# Nanobody replacements against an acyl carrier protein

A serine at the start of a helix, in the Asp-Ser-Leu motif where acyl carrier proteins typically carry their phosphopantetheine arm, marks this binding site. The target is an acyl carrier protein from Actinomycetes, and the binder is a 122-residue nanobody. Every structure and binding outcome here is computed rather than measured.

Target sequence: MTTQPTDLDTLEKLVIQQIEEETGHQNVTLAGKLNELDMDSLTFSEVLMNLERQLGVGLDLVETFEINRDTSVADLLRAISAEL

Starting nanobody: QVQLVESGGGVVQAGGSLRLSCAASGSTSNILAYAWYRQAPGNVRRLVAAINRYIGQKNYEDSVRGRFTISRDNAENTVSLQMNSLKPEDTAIYYCNVIIRDLVTGIRPDSWGQGTQVTVSS

Predicted complex (target, then binder):
């Protein structure tokens, strides 16, 4: 386990918190669809930029993450986790 | 303050291809997206393509969809525009820019480079 400083529960809370802060949605869940959460391209960048700074690592999901109407918060969490 | 260097323009016959390249340097930590714009004579500068800094989401002007491909390399802070099936109406000065998060002015395009001329002859 190389997850210093972040375990999956902590990462989940951070991801959800940032989505809620940048979109204004409340009670976001892992099943939530990103396109239903008003996550346009620039909002995505802001969420990931904030997470990058909180986690102290660089994030680059260009080749590993694709957004469509079925893409969920859980899918994003998985993609971020894979970069850690 | 981001410095932008565009390259790859030139003269090409209709149906041909060109690849534009852009290197960004300076204060790159606030970049949210990379974009290509173009300005034809007598017209305003218009968005051609954009790519998100962190994810693979790309956006294209309708007239270039299927012919142009934007791509980037985060490690080198570069962005490219592959232009295939070029048409005379693609003739323009092409500019690279970045969309930044600025604490004072909000989300905005940063500064413009010199641009690179693309001329498509029939």
């Amino acid at each position: 386990m190389t997850t210093q400083p972040t375990d999956l529960d902590t990462l989940e809370k951070l991801v959800i918190q940032q989505i809620e802060e940048e979109t204004g949605h409340q009670n976001v869940t892992l099943a939530g669809k990103l396109n239903e959460l008003d996550m346009d391209s620039l909002t995505f960048s802001e969420v990931l930029m904030n997470l990058e700074r909180q986690l102290g690592v660089g994030l680059d999901l260009v080749e590993t993450f694709e957004i469509n109407r079925d893409t969920s918060v859980a899918d994003l969490l998985r993609a971020i986790s894979a970069e850690l | 303050q981001v410095q932008l260097v565009e390259s790859g323009g030139g003269v090409v016959q209709a149906g041909g291809s060109l690849r534009l390249s852009c290197a960004a340097s300076g204060s790159t930590s606030n970049i949210l997206a990379y974009a290509w714009y173009r300005q034809a004579p007598g017209n305003v500068r218009r968005l051609v393509a954009a790519i998100n800094r962190y994810i693979g989401q790309k956006n294209y002007e309708d007239s270039v969809r299927g012919r142009f491909t934007i791509s980037r390399d985060n490690a080198e802070n570069t962005v490219s525009l592959q232009m295939n099936s070029l048409k005379p109406e693609d003739t323009a000065i092409y500019y690279c820019n970045v969309i930044i998060r600025d604490l004072v002015t909000g989300i905005r395009p940063d500064s413009w480079g010199q641009g690179t001329q693309v001329t498509v002859s029939s």

Numbering runs sequentially along each chain, with no antibody scheme, and residues belong to the binder unless assigned to the target. Each candidate is made from and compared with the incumbent, the best design so far.

## 1. I55D

Is I55D positive, negative or null for predicted affinity?

Strongly negative, most likely. In CDR2, I55 rests against the target's hydrophobic F44, L61 and F65. With aspartate there, no reliable binding pose emerges. Burying a carboxylate among these side chains would cost it its water without supplying a polar partner, which probably explains the loss.

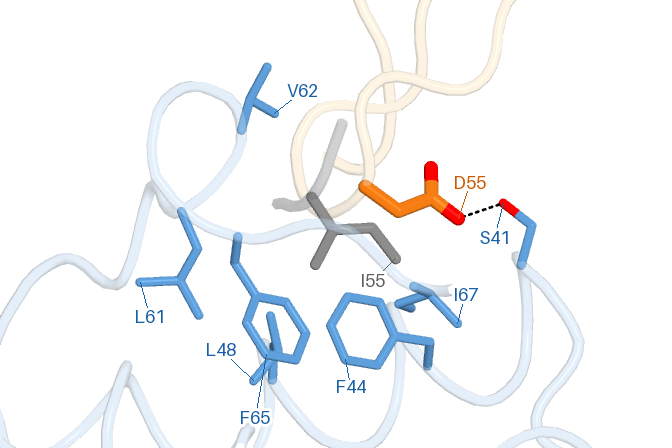
I55D, with the old side chain in gray, the new one in orange, and target residues including F44, L61 and F65 in blue. Dashes in these pictures mark polar contacts in a single prediction; only those that persist from model to model count as bonds in the text.

## 2. L32V

Could you tell me whether the L32V candidate loses or gains affinity relative to the incumbent?

It is predicted to lose a great deal. L32, in CDR1, lies along the target helix against L42, S45, E46 and M49, with a backbone hydrogen bond to target S45. The valine candidate cannot be placed with confidence. Valine is still hydrophobic, but may be too short to fill this surface.

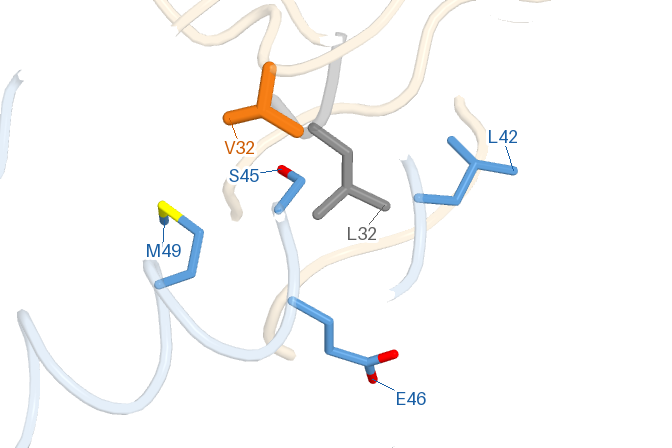
L32V beside target L42, S45, E46 and M49.

## 3. Y54F

Plainly, does Y54F help or harm binding?

It harms predicted binding severely. Y54 of CDR2 nestles among target S45, L48, M49 and E52, hydrogen-bonds to that glutamate, and pairs its backbone with those of target L61 and V62. Phenylalanine removes only the hydroxyl, yet leaves no dependable pose, suggesting that the bond to target E52 helps anchor the ring.

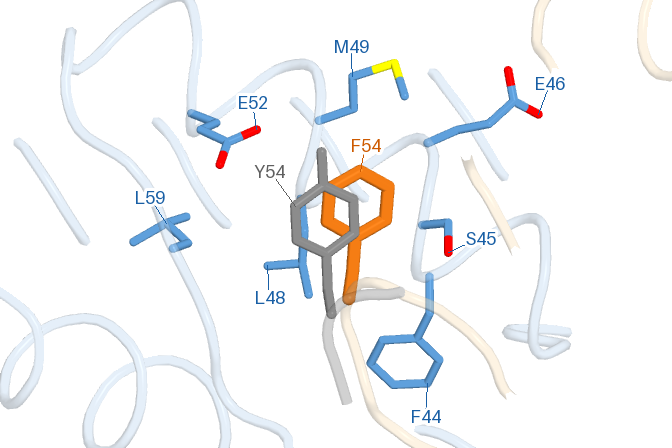
Y54F laid onto the earlier design's pose, near target L48, M49 and E52.

## 4. N59L

How would you rate N59L for affinity: positive, negative or null?

Null, most likely, as the prediction hardly moves. N59 in CDR2 only grazes target S41, and leucine finds no lasting contact. L32 also loses touch with target L42, at no evident cost. Position 59 appears peripheral, and the starting design remains the incumbent.

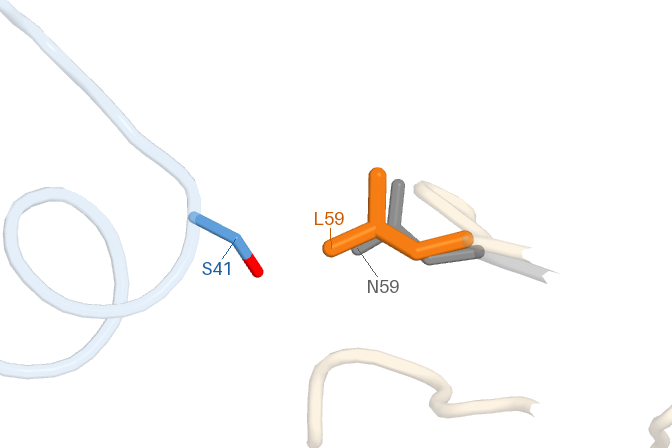
N59L near target S41.

## 5. G56N/L103N

Would you kindly say whether G56N/L103N loses or gains affinity against the incumbent?

It gains predicted affinity, and both replacements are carried forward. G56 in CDR2 merely brushes target L61, V62 and F65, whereas asparagine settles against target V62. Position 103 in CDR3 has no steady contact before or after, and L32 loses its contact with target L42.

A side chain at 56 may improve the fit against the target loop, while a polar residue at 103 may suit solvent better. Neither is tested alone, so the gain belongs to the pair.

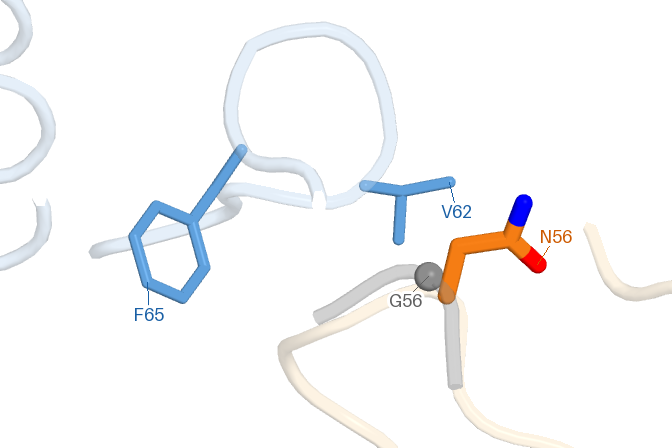
G56N beside target V62 and F65.

## 6. N56I/R101K

Does N56I/R101K help binding or harm it?

It harms modelled binding greatly, leaving no trustworthy pose. In the incumbent, N56 meets target V62, while R101 of CDR3 forms a salt bridge with target E46, leans on M49 and hydrogen-bonds to N50. Lysine keeps the charge but may not span these partners as arginine's broad guanidinium does. Alternatively, isoleucine may strain a turn that accepts glycine and asparagine. The two effects cannot be separated.

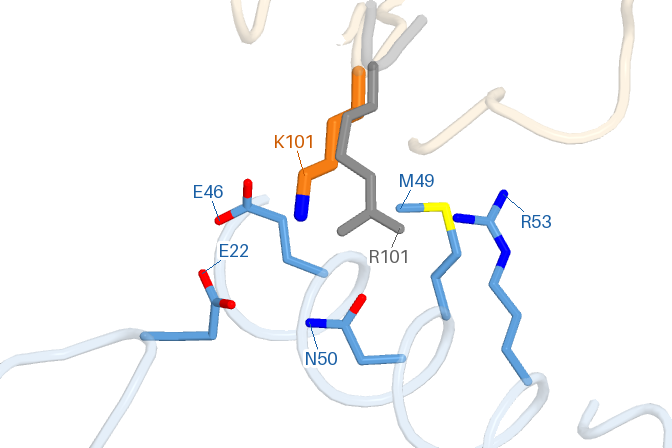
R101K with target E46, M49, N50 and R53.

## 7. Y54I

Should Y54I be rated positive, negative or null for affinity?

Negative by a wide margin, the prediction says. The incumbent's tyrosine touches target S45, L48, M49, E52 and L59, and hydrogen-bonds to that E52. With isoleucine, the binder's placement becomes uncertain. A short, branched side chain presumably matches neither the ring's reach nor its polar tip.

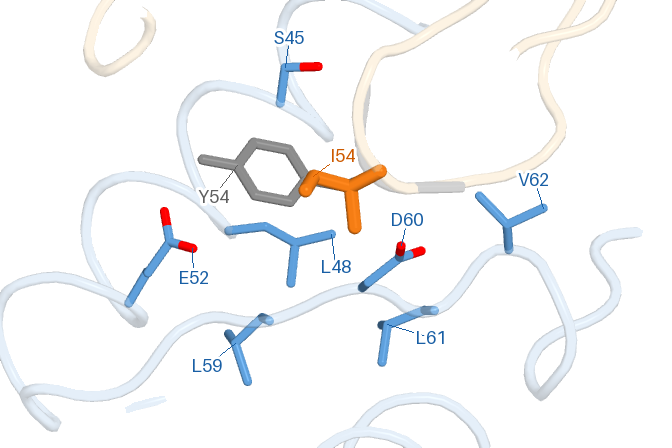
Y54I laid onto the earlier design's pose, near target L48, E52 and L59.

## 8. N30Q/I31F

May I ask whether N30Q/I31F loses or gains affinity relative to the incumbent?

It loses heavily in the prediction. In CDR1, N30 hydrogen-bonds to target R53, whereas the longer glutamine lies against target M49 instead. Position 31 only skims that methionine with either side chain. Meanwhile, R101 loses its contact with target M49 and its hydrogen bond to target N50. The pair seems to disturb a polar network shared by CDR1 and CDR3, though neither replacement can be singled out.

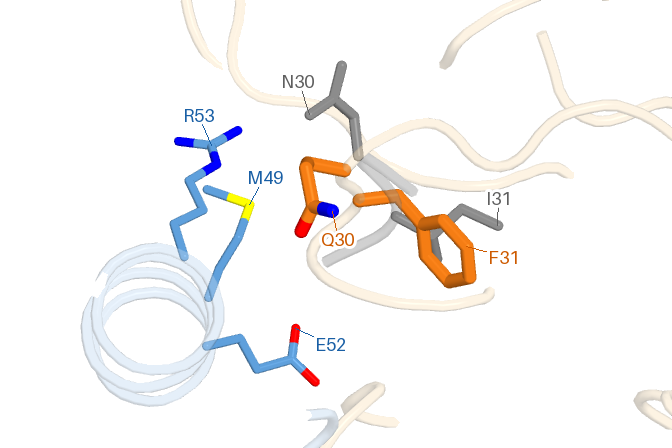
N30Q/I31F beside target M49, E52 and R53.

## 9. D110E

In plain terms, does D110E help or harm binding?

It helps predicted binding, and this candidate becomes the incumbent. Neither aspartate nor glutamate at this CDR3 position makes a steady contact with the target. The replacement keeps the charge and adds one methylene, and the contacts do not explain the gain.

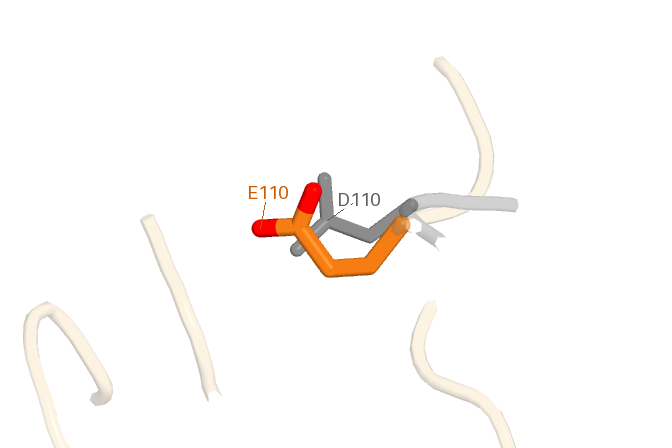
D110E, with no target residue close enough to be drawn.

## 10. Q57W

For affinity, is Q57W positive, negative or null?

Positive, as computed, and the tryptophan is carried forward. Q57 in CDR2 contacts only target S41. Tryptophan keeps that contact and extends to target D40, F44 and I67. Its broad indole ring probably covers more of the hydrophobic patch that I55 already occupies in part.

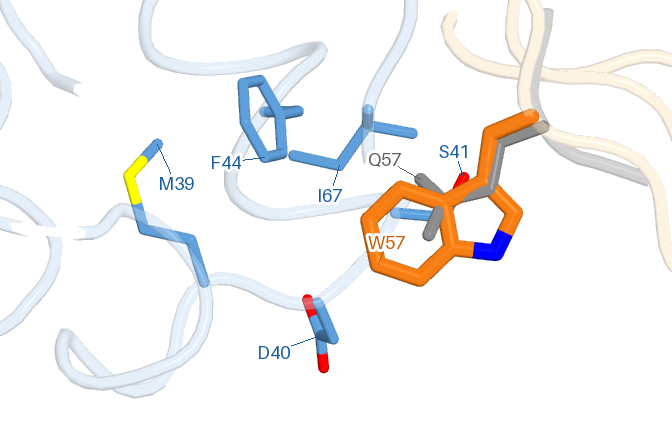
Q57W among target M39, D40, S41, F44 and I67.

## 11. Y54M

Could you please say whether Y54M loses or gains affinity against the incumbent?

It is expected to lose much of it. Y54 still sits between the target's helix and its L59 loop, hydrogen-bonded to target E52, and methionine yields no convincing complex. A long, flexible hydrophobe is apparently no substitute. Like phenylalanine and isoleucine, it lacks the hydroxyl that can engage the glutamate.

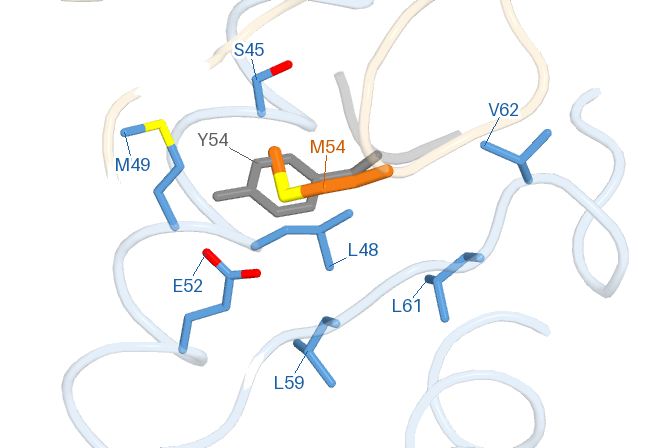
Y54M beside target S45, L48, M49, E52 and L59.

## 12. R101Y

Put simply, is binding helped or harmed by R101Y?

Harmed, according to the prediction. Tyrosine preserves the contact with target M49 but gives up the salt bridge to target E46 and the hydrogen bond to target N50. It also removes a positive charge close to target R53, but any relief from repulsion seems too small to repay the lost polar bonds.

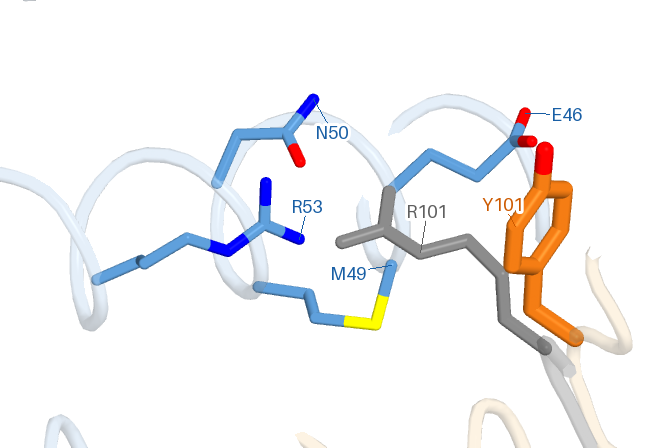
R101Y with target E46, M49, N50 and R53.

## 13. N52L

Would you call N52L positive, negative or null for affinity?

Sharply negative in the prediction. N52 of CDR2 hydrogen-bonds to the side chains of target S41 and S45, and to the backbone of target S41. The leucine candidate has no credible pose. Although similar in size, leucine's side chain cannot make these bonds and probably leaves the serines covered but unsatisfied.

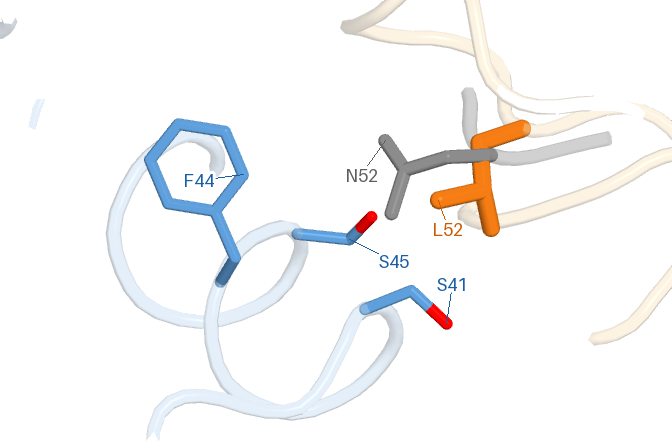
N52L beside target S41, F44 and S45.

## 14. A33P

Would you mind telling me whether A33P loses or gains affinity relative to the incumbent?

It suffers a large predicted loss. Alanine and proline at this CDR1 position both just brush target L42, and the contact changes appear in CDR3. I99 leaves target L42 and I107 leaves target E46, while N103 reaches target R53 and R108 gains a salt bridge to target E46.

Proline restricts the backbone and removes its amide hydrogen, which may shift the neighbouring loop. The new contacts apparently fail to compensate.

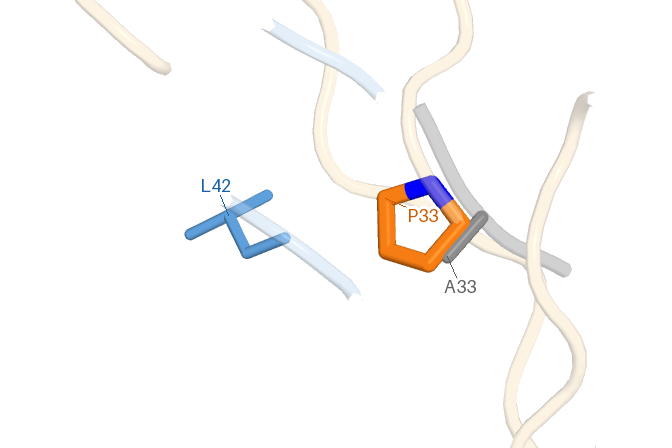
A33P near target L42.

## 15. I107F

Does I107F, plainly put, help or harm binding?

It harms computed binding. I107 in CDR3 rests against target E46, the glutamate that also pairs with R101, whereas phenylalanine keeps no consistent target contact. The larger, flat ring may not fit the space that isoleucine uses.

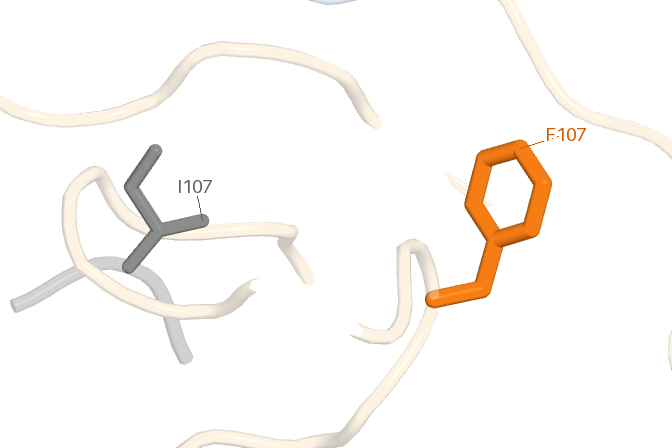
I107F, with the old binder laid onto the new pose and no target residue close enough to be drawn.

## 16. N52D/I55N

Which describes the effect of N52D/I55N on affinity: positive, negative or null?

Strongly negative, as modelled, with no well-defined complex. In the incumbent, N52 bonds to target S41 and S45, and I55 covers target F44, L61 and F65. Aspartate at 52 loses the amide's hydrogen-bond donor, while asparagine at 55 brings a polar group to a greasy patch. Either could suffice, in keeping with the earlier single replacements at these positions.

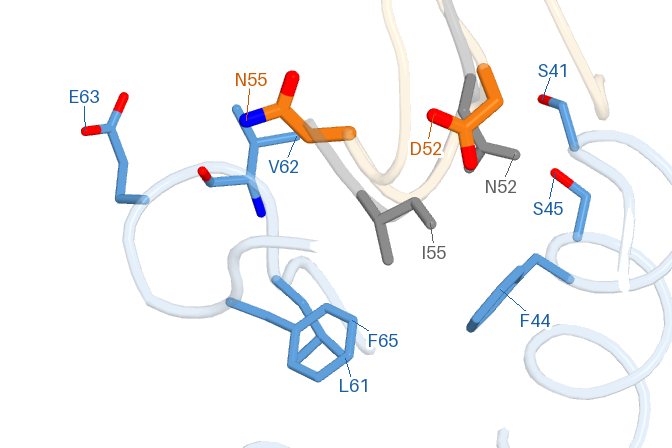
N52D/I55N laid onto the earlier design's pose, near target S41, F44, S45, L61 and F65.

## 17. L32F

Could you let me know whether L32F loses or gains affinity against the incumbent?

Its predicted affinity falls steeply. L32 fits against target S45, E46 and M49, with a backbone hydrogen bond to that serine, and phenylalanine leaves the binding pose unresolved. The ring may be too bulky so close to the helix. Since the smaller valine also fares badly, shape seems to matter beyond hydrophobicity.

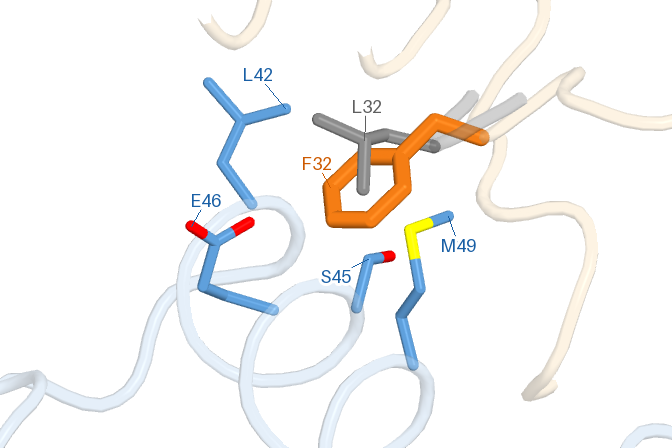
L32F beside target L42, S45, E46 and M49.

## The final design and what the target wants

The best design carries G56N/Q57W/L103N/D110E. It is predicted to bind far better than the start, with a confidently modelled interface.

Final nanobody: QVQLVESGGGVVQAGGSLRLSCAASGSTSNILAYAWYRQAPGNVRRLVAAINRYINWKNYEDSVRGRFTISRDNAENTVSLQMNSLKPEDTAIYYCNVIIRDNVTGIRPESWGQGTQVTVSS

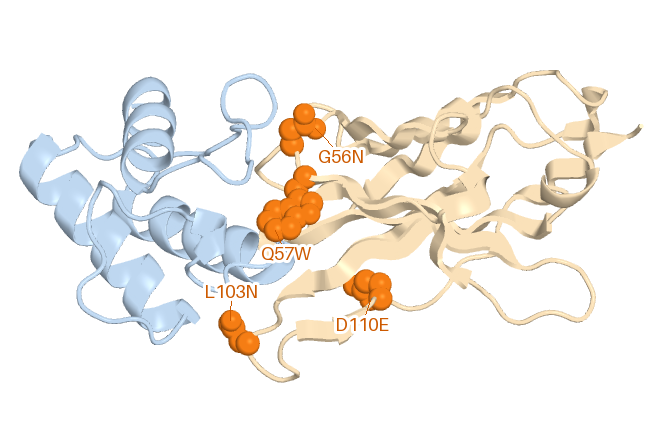
The final complex, with the target in pale blue, the binder in pale orange, and the G56N/Q57W/L103N/D110E side chains as orange spheres.

The predictions favor an interface centred on CDR2. They call for asparagine at 52 to bond with target S41 and S45, and tyrosine at 54 to lie between helix and loop while bonding to target E52. The patch around target F44 suits hydrophobic side chains, with isoleucine at 55 and tryptophan at 57. Asparagine at 56, against target V62, is favored together with L103N, while glutamate at 110 is favored for reasons the contacts do not reveal.

Along the target helix, the predictions favor leucine at 32, arginine at 101 for target E46 and N50, and isoleucine at 107. I99 meets target L42, S29 and N30 bond to target R53, and framework residues R72 and N74 engage target D60, though none of these is tested alone.

The changes to avoid, on these predictions, are charge at 55, loss of the hydroxyl at 54, loss of the polar bonds at 52 or 101, a smaller or bulkier residue at 32, proline at 33, phenylalanine at 107, and the N30Q/I31F and N56I/R101K pairs.